# Tuning a nanobody against a HigA antitoxin

The target is a HigA family addiction module antitoxin from Aminobacterium sp. MB27-C1. Its site combines helices bearing hydrophobic and charged side chains with neighbouring strands and loops.

Target sequence: MSNRKEKNMCKIEYDNILAFHPGFYLKELIEDMEITQDEFAKRLDISSKHLSEILSGKASVHEDVAMKLATVLGTSAGLWLNLQAKYNEKCEVIRSDRAELTSPQI

Starting nanobody: QVQLQESGGGLVQAGGSLRLSCAASGSISRILAMTWYRQAPGKQREWVATMFGRGSLYYASSVEGRFTLSRDNAKNTVYLQMNSLKPEDTAVYYCNLFTLLEEYWGQGTQVTVSS

Backbone model:
């Protein structure tokens, strides 16, 4: 069994650890709304490039975007921040190089 | 506000099948994902399978090909069909619902697979 490369989201399948970036959930929602990503970015008042980076997992959802998502989608801002935090935590567990920080994982 | 009830667990011999149900009740906002997790005694909870609101399905490699998610929107119920069960599938299975407002957990249903 050779190496296997997944998409640009955090490496997923480590001993049944699965991590979805908030952007994955947003892709599902945008598709369901039947609008373009450019139109969603306009509603959010962020650049199309910034949205594209979020949707591909290259950019994090921080408080400013989380509040804009909450307004546009009718969610809490905390939903998006919690999804991002869970993703970051799972990515940290998966990354082998966190052990190089001379000691314990905190 | 929202309550999840798992059912369908029980004792089954290896090679057998069970169908778990997760029924949601209450004021349910738009669903982002429904997920099954499982936890064996003394082990960490592990991911089993996820269905997104539009119907996209993902399975842990340990269950892929043996377990199938489906749903009945009229009953607000998600099913986990578990075939070719193995002793290592023994665990408490938990249903998780992730909505636009909140995350919800059921109380769990025991699945025991004897050899």
């Amino acid at each position: 069994m050779s190496n296997r490369k997944e998409k640009n989201m955090c490496k997923i399948e480590y001993d049944n650890i699965l991590a979805f970036h908030p952007g994955f959930y947003l892709k599902e929602l945008i598709e369901d709304m039947e609008i373009t990503q450019d139109e969603f970015a306009k509603r959010l008042d962020i650049s199309s490039k910034h949205l594209s980076e979020i949707l591909s997992g290259k950019a994090s959802v921080h408080e400013d975007v989380a509040m804009k998502l909450a307004t546009v989608l009718g969610t809490s801002a905390g939903l998006w921040l919690n999804l991002q935090a869970k993703y970051n935590e799972k990515c940290e567990v998966i990354r082998s190089d966190r052990a190089e920080l001379t000691s314990p994982q905190i | 506000q929202v309550q999840l009830q798992e059912s369908g667990g029980g004792l089954v011999q290896a090679g057998g099948s069970l169908r778990l149900s997760c029924a949601a009740s209450g004021s349910i906002s738009r669903i982002l994902a429904m997920t099954w997790y499982r936890q064996a005694p003394g082990k960490q909870r592990e991911w089993v399978a996820t269905m997104f609101g539009r119907g996209s399905l993902y399975y842990a490699s340990s269950v892929e090909g043996r377990f199938t998610l489906s749903r009945d929107n009229a009953k607000n119920t998600v099913y986990l069909q578990m075939n070719s069960l193995k002793p290592e599938d023994t665990a408490v299975y938990y249903c998780n619902l992730f909505t636009l407002l909140e995350e919800y957990w059921g109380q769990g249903t025991q699945v025991t697979v004897s050899s």

All structures and binding effects here are computed, not measured. Residues are numbered sequentially along each chain, without an antibody numbering scheme. Each trial makes one substitution in the parent sequence, the best binder design so far.

## Trial 1

Problem: Binder Arg30, in CDR1, rests against target Leu29 and forms a salt bridge with target Asp32. Can you tell whether Arg30Lys improves predicted affinity?

Solution: Predicted affinity is steady, and the parent sequence stays. Lysine reproduces the contacts, suggesting that either long, positive side chain serves here.

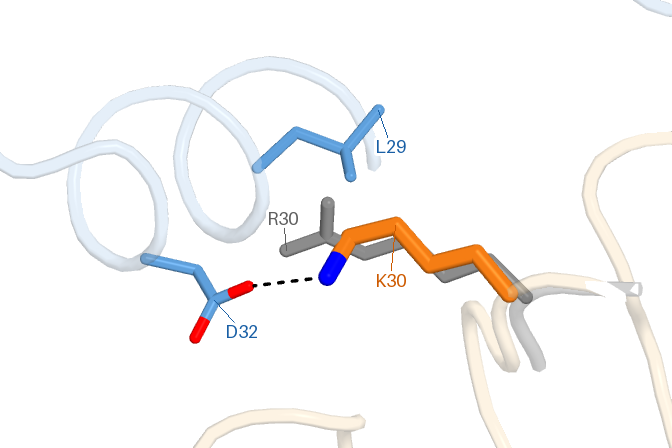
Arg30Lys near target Leu29 and Asp32, with the old side chain gray, the new one orange and target residues blue. In every panel, a dashed line is a polar contact in that particular model; only those that persist from model to model count as bonds in the text.

## Trial 2

Problem: Binder Phe52, in CDR2, lies against target Phe20, Phe24, Tyr25 and Glu28. If you try Phe52Trp, what outcome do you anticipate?

Solution: A large decline in predicted binding, so phenylalanine stays. No reliable bound arrangement emerges. The double ring may be too bulky for this aromatic cluster.

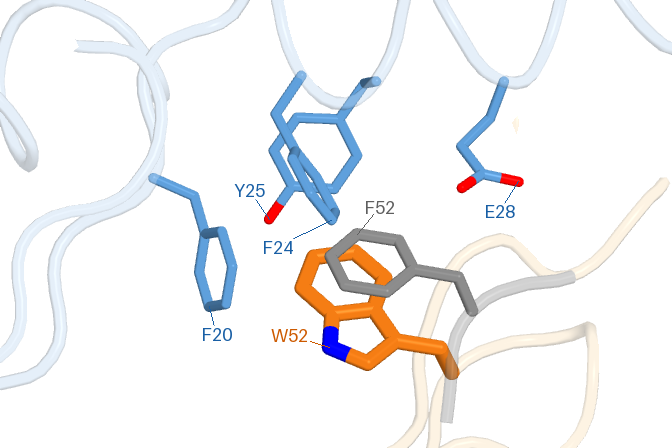
Phe52Trp with target Phe20, Phe24, Tyr25 and Glu28.

## Trial 3

Problem: Binder Tyr58, in CDR2, touches target Phe20 and Phe24. Does Tyr58Asp make the modelled binder stickier?

Solution: No, it is predicted to be less sticky, and the substitution is dropped. The binder's placement becomes uncertain. A short, charged side chain is probably a poor partner for these nonpolar rings.

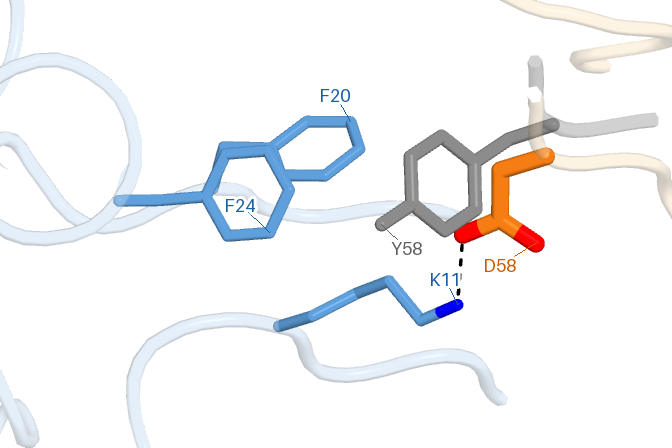
Tyr58Asp with target Lys11, Phe20 and Phe24.

## Trial 4

Problem: Binder Phe98, in CDR3, sits against target Tyr25, Leu79 and Leu83. Would you say Phe98Trp improves computed affinity?

Solution: Computed affinity is about level, so phenylalanine remains. Tryptophan keeps the target leucines but exchanges Tyr25 for Lys86, a gain and loss that may cancel.

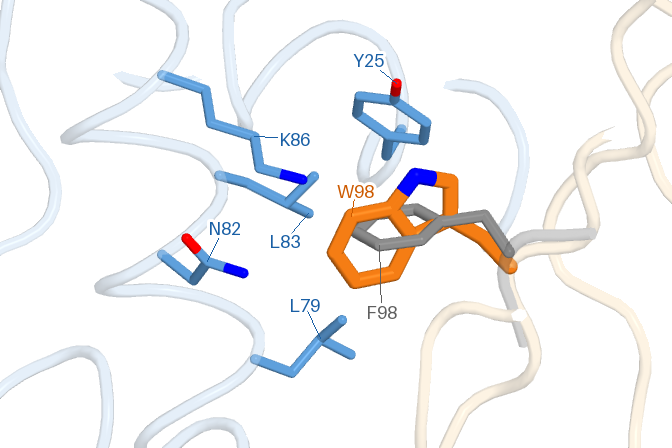
Phe98Trp with target Tyr25, Leu79, Asn82, Leu83 and Lys86.

## Trial 5

Problem: Binder Phe52 meets target Phe20, Phe24, Tyr25 and Glu28. What do you expect for binding from Phe52Met?

Solution: A predicted improvement, and Phe52Met enters the parent sequence. Methionine keeps the aromatic partners but no longer touches target Glu28. Binder Ser56 loses its hydrogen bond to that glutamate, while binder Trp47 gains contact with target Asn16. A flexible, nonpolar chain may fit among the rings more easily than a rigid one.

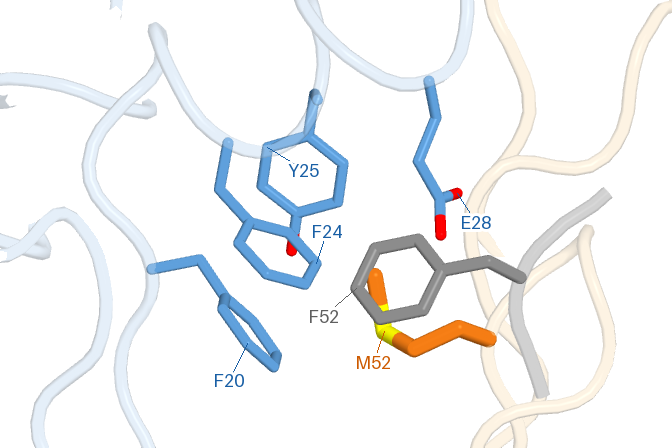
Phe52Met with target Phe20, Phe24, Tyr25 and Glu28.

## Trial 6

Problem: Binder Leu100, in CDR3, contacts target Leu29 and Thr75. Is Leu100Pro expected to make the binder stickier?

Solution: No, the prediction is less sticky, so leucine stays. Proline only grazes target Leu29, Thr75, Ser76 and Leu79, and binder Arg30 loses its salt bridge to target Asp32. Proline's short reach and constrained backbone may unsettle this part of the interface.

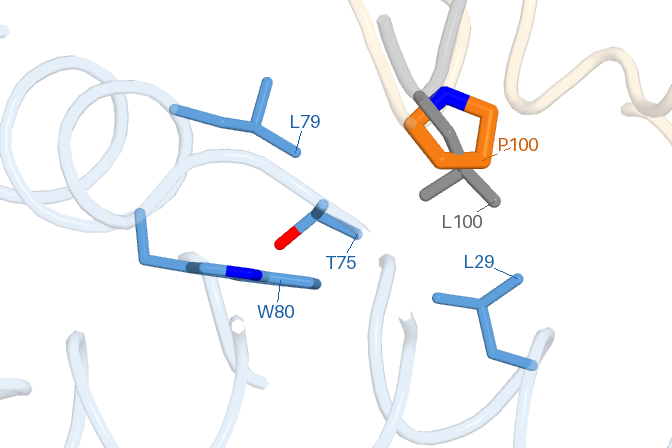
Leu100Pro with target Leu29, Thr75, Leu79 and Trp80.

## Trial 7

Problem: Binder Tyr58 now lies against target Lys11, Leu18 and Phe20. Can you tell whether Tyr58Met improves predicted affinity?

Solution: Predicted affinity drops, and tyrosine stays. Methionine touches target Lys11, Phe20 and Phe24 but leaves Leu18, while binder Glu46 gains contact with target Asn16. This surface may prefer a flat ring to a chain that is merely hydrophobic.

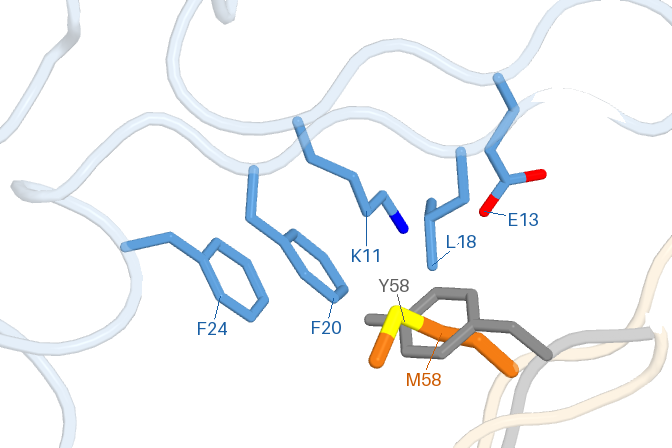
Tyr58Met with target Lys11, Glu13, Leu18, Phe20 and Phe24.

## Trial 8

Problem: Binder Arg54, in CDR2, lies along target Glu28 and Glu31 and forms salt bridges with Glu31 and Asp32. If you try Arg54Tyr, what do you anticipate?

Solution: A large decline in predicted binding, so arginine stays. Tyrosine merely brushes target Glu28 and Glu31, and binder Trp47 no longer rests on target Asn16. The likely cause is that a bulky, neutral ring offers nothing to replace the salt bridges.

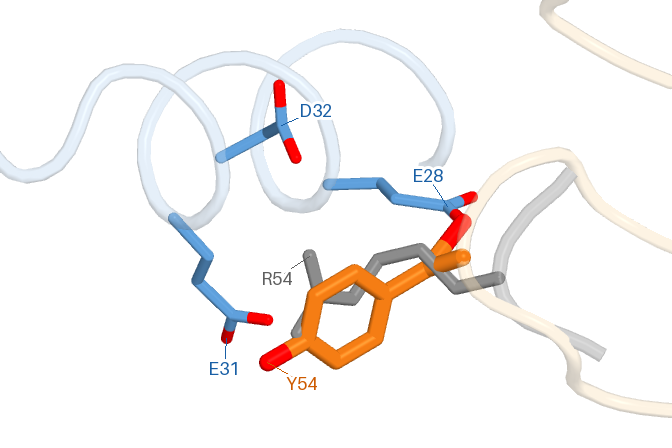
Arg54Tyr with target Glu28, Glu31 and Asp32.

## Trial 9

Problem: Binder Tyr58 touches target Lys11, Leu18 and Phe20. Does Tyr58His make the modelled binder stickier?

Solution: No, it is predicted to be about equally sticky, and the parent sequence stands. Histidine contacts target Lys11 and Phe20 and hydrogen-bonds to Lys11, while binder Trp47 reaches target Glu13. The new interactions may compensate for the smaller ring.

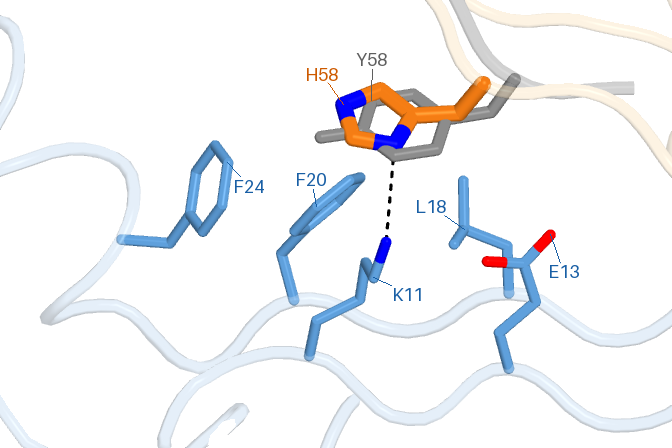
Tyr58His with target Lys11, Glu13, Leu18, Phe20 and Phe24.

## Trial 10

Problem: Binder Arg54 touches target Glu28 and pairs its charge with Glu31 and Asp32. Would you say Arg54Asn improves computed affinity?

Solution: No, computed affinity drops, and arginine remains. Asparagine touches and hydrogen-bonds to target Glu28, but the salt bridges are gone. Besides being neutral, it seems too short to span the acidic patch.

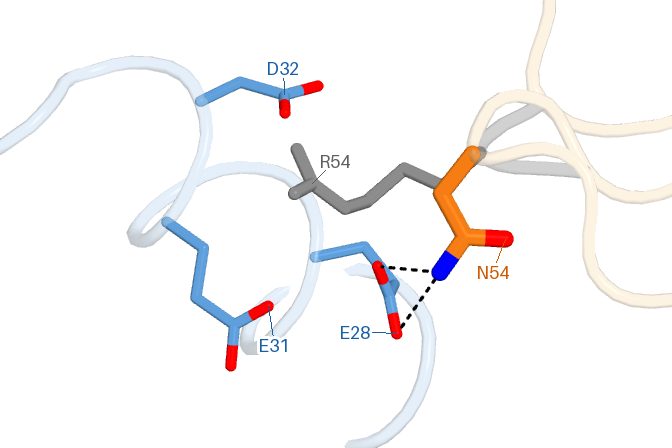
Arg54Asn with target Glu28, Glu31 and Asp32.

## Trial 11

Problem: Binder Thr50, in CDR2, rests on target Leu18. What outcome for binding do you expect from Thr50Val?

Solution: A predicted improvement, and Thr50Val joins the parent sequence. Valine only skims target Leu18, so closer packing does not explain the result. The backbone of binder Gly53 gains a hydrogen bond to target Glu28. Exchanging a hydroxyl for a methyl group may help CDR2 settle into a more favorable position.

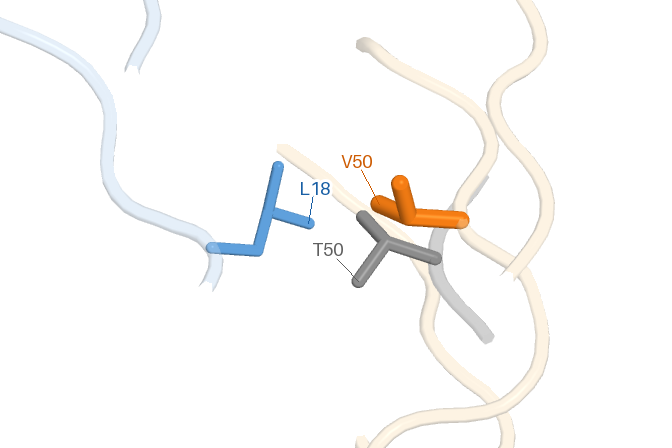
Thr50Val with target Leu18.

## Trial 12

Problem: Binder Tyr58 now contacts target Lys11, Phe20 and Phe24. Is Tyr58Phe expected to make the binder stickier?

Solution: No, the prediction is about equally sticky, so tyrosine stays. Phenylalanine has the same partners, which suggests that the ring matters more than the hydroxyl.

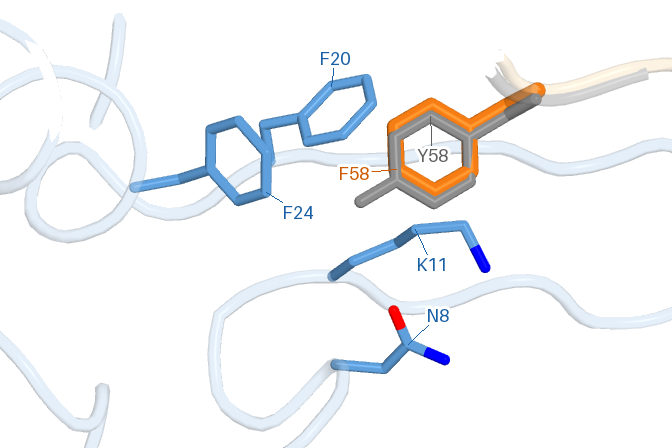
Tyr58Phe with target Asn8, Lys11, Phe20 and Phe24.

## Trial 13

Problem: Binder Tyr59, in CDR2, has only marginal contact with target Glu13. Can you tell whether Tyr59Lys improves predicted affinity?

Solution: Predicted affinity is steady, and the substitution is not kept. Lysine also scarcely reaches target Glu13 and forms no salt bridge. The position is probably too peripheral for an opposite charge to help.

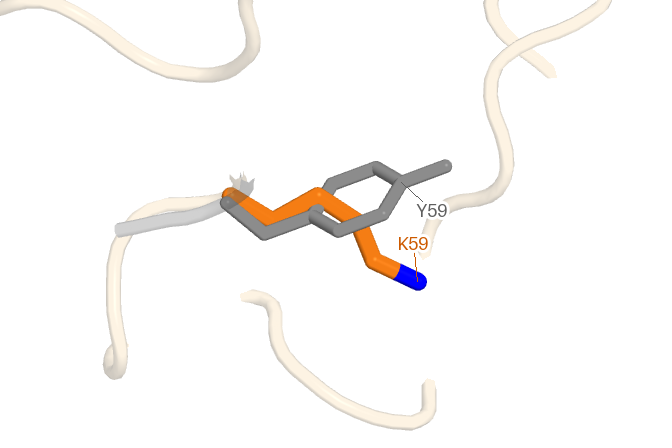
Tyr59Lys, with no target residue near enough to be drawn.

## Trial 14

Problem: Binder Ser56, in CDR2, now only grazes target Glu28. If you try Ser56Glu, what do you anticipate?

Solution: An improvement in predicted binding, and Ser56Glu is carried forward. The new glutamate lies near target Glu28, where like charges should repel, so its own contacts do not explain the gain. Binder Val50 and Tyr58 both settle against target Leu18, and the benefit may come indirectly from that packing.

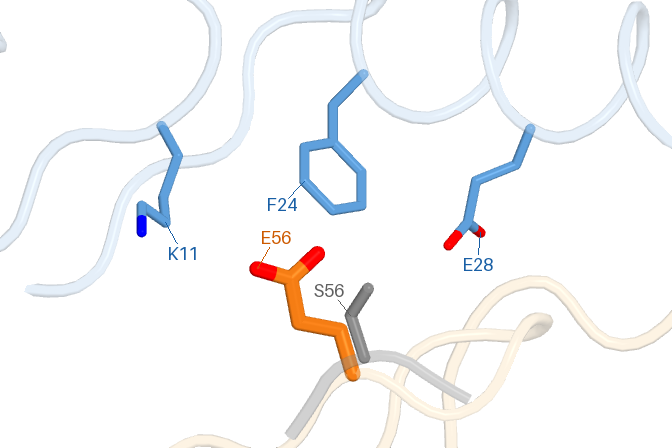
Ser56Glu with target Lys11, Phe24 and Glu28.

## Trial 15

Problem: Binder Met52 sits among target Phe20, Phe24 and Tyr25. Does Met52Phe, which restores the starting residue, make the modelled binder stickier?

Solution: No, it is predicted to be less sticky, so methionine stays. Phenylalanine touches the same rings and binder Glu56 gains contact with target Phe24, but binder Val50 loses its packing against target Leu18. As in trial 5, the slimmer, flexible chain seems to fit better.

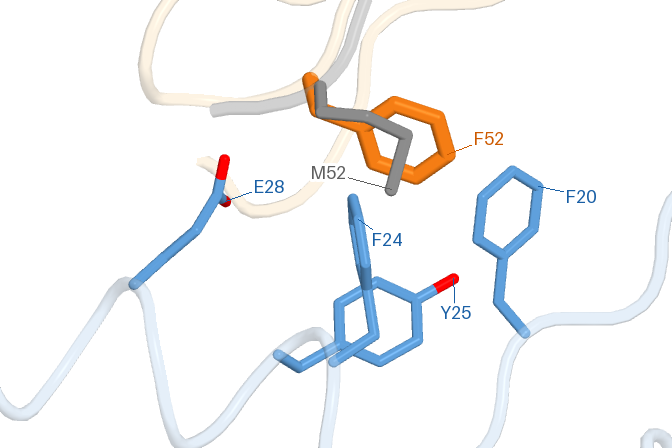
Met52Phe with target Phe20, Phe24, Tyr25 and Glu28.

## Trial 16

Problem: Binder Tyr58 now meets target Lys11, Glu13, Leu18 and Phe20. Would you say Tyr58Trp improves computed affinity?

Solution: No, computed affinity drops, and tyrosine remains. Tryptophan keeps target Lys11 and Phe20 but trades Glu13 and Leu18 for Phe24. Binder Arg54 adds packing against target Asp32, while binder Val50 loses target Leu18. The larger ring may push the binder away from that leucine.

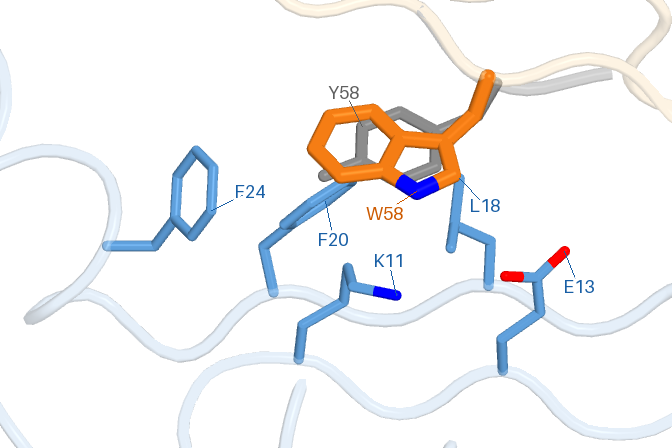
Tyr58Trp with target Lys11, Glu13, Leu18, Phe20 and Phe24.

## Trial 17

Problem: Binder Arg54 lies along target Glu28 and Glu31, with salt bridges to Glu31 and Asp32 and a hydrogen bond from its backbone to Glu28. What do you expect from Arg54His?

Solution: Essentially no change in predicted binding, so arginine stays. Histidine keeps the backbone bond, lies across the acidic patch, and hydrogen-bonds to target Glu31, Asp32 and the backbone of Glu28. Binder Glu56 gains contact with target Phe24 and no longer has its charge near Glu28. Together, these changes may offset the lost salt bridges.

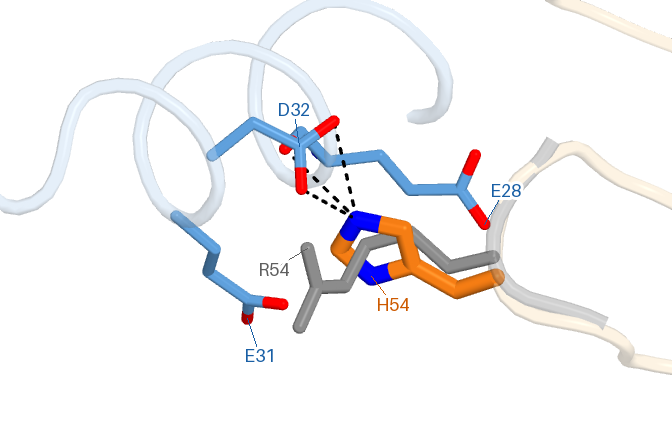
Arg54His with target Glu28, Glu31 and Asp32.

## Trial 18

Problem: Binder Gly53, in CDR2, hydrogen-bonds through its backbone to target Glu28. Is Gly53Ser expected to make the binder stickier?

Solution: No, the prediction is less sticky, and glycine stays. Serine bonds to target Glu28 through its side chain instead. The loop may depend on a backbone shape that glycine adopts more easily.

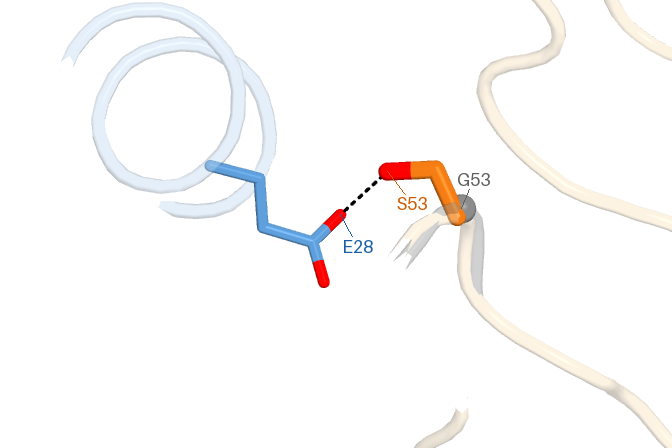
Gly53Ser with target Glu28.

## Trial 19

Problem: Binder Gly53 offers its backbone hydrogen bond to target Glu28. Can you tell whether Gly53Tyr improves predicted affinity?

Solution: Predicted affinity drops sharply, so glycine remains. Tyrosine rests on target Asp32, and the bond to Glu28 disappears. Binder Trp47 loses its hydrogen bond to the backbone of target Asn16. Binder Val50 and Tyr58 both leave target Leu18, although Tyr58 picks up target Phe24. Such widespread changes suggest that bulk here shifts how the binder sits.

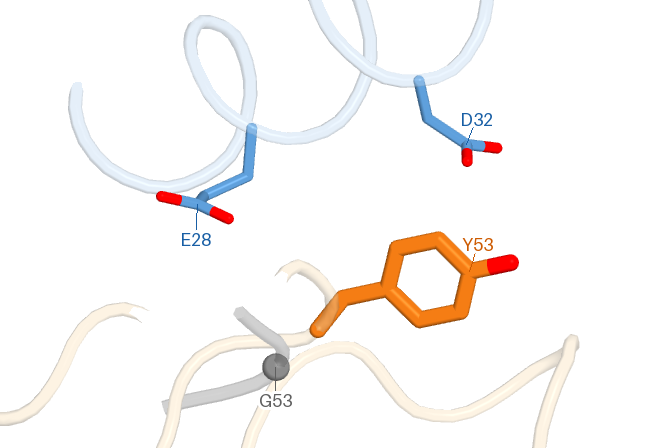
Gly53Tyr with target Glu28 and Asp32.

## The resulting design

The best design is the one from trial 14, Thr50Val/Phe52Met/Ser56Glu. Its predicted binding is far better than that of the starting nanobody, and its interface is modelled with confidence.

Final sequence: QVQLQESGGGLVQAGGSLRLSCAASGSISRILAMTWYRQAPGKQREWVAVMMGRGELYYASSVEGRFTLSRDNAKNTVYLQMNSLKPEDTAVYYCNLFTLLEEYWGQGTQVTVSS

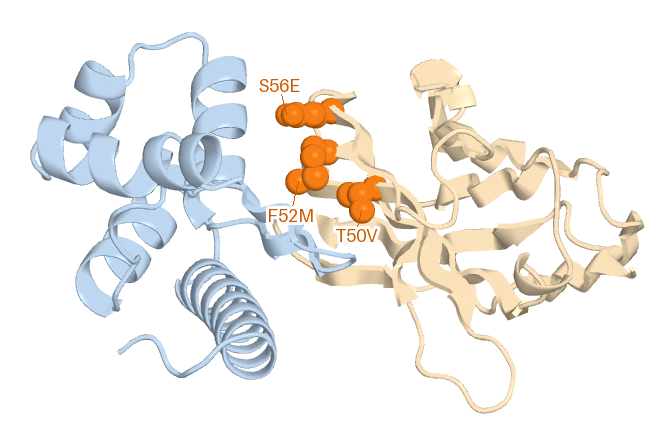
The whole final complex, with the target pale blue, the binder pale orange and the Thr50Val/Phe52Met/Ser56Glu side chains as orange spheres.

## What this target wants from a binder

The predictions favor a CDR2 that covers the target's Leu18, Phe20, Phe24 and Tyr25 with side chains of moderate size. At binder position 52, methionine is preferred to phenylalanine, and tryptophan fares far worse. Position 58 wants a single aromatic ring: tyrosine, phenylalanine and histidine are comparable, whereas aspartate, methionine and tryptophan lose ground. Valine at 50 and glutamate at 56 are also favored, although their benefits may be indirect.

Against target Glu28, Glu31 and Asp32, the predictions favor glycine at binder position 53 and a residue at 54 that engages the whole acidic patch, either arginine through salt bridges or histidine through hydrogen bonds. Around this core, binder position 30 accepts arginine or lysine, 98 accepts phenylalanine or tryptophan, and 100 prefers leucine to proline. Binder Leu32, Trp47 and Ser61 also make contacts in the final model, but they are untested.

The predictions argue most strongly against tryptophan at binder position 52 and tyrosine at 53 or 54. Serine at 53 and asparagine at 54 are also best avoided, since their side-chain hydrogen bonds to target Glu28 do not appear to repay what is lost.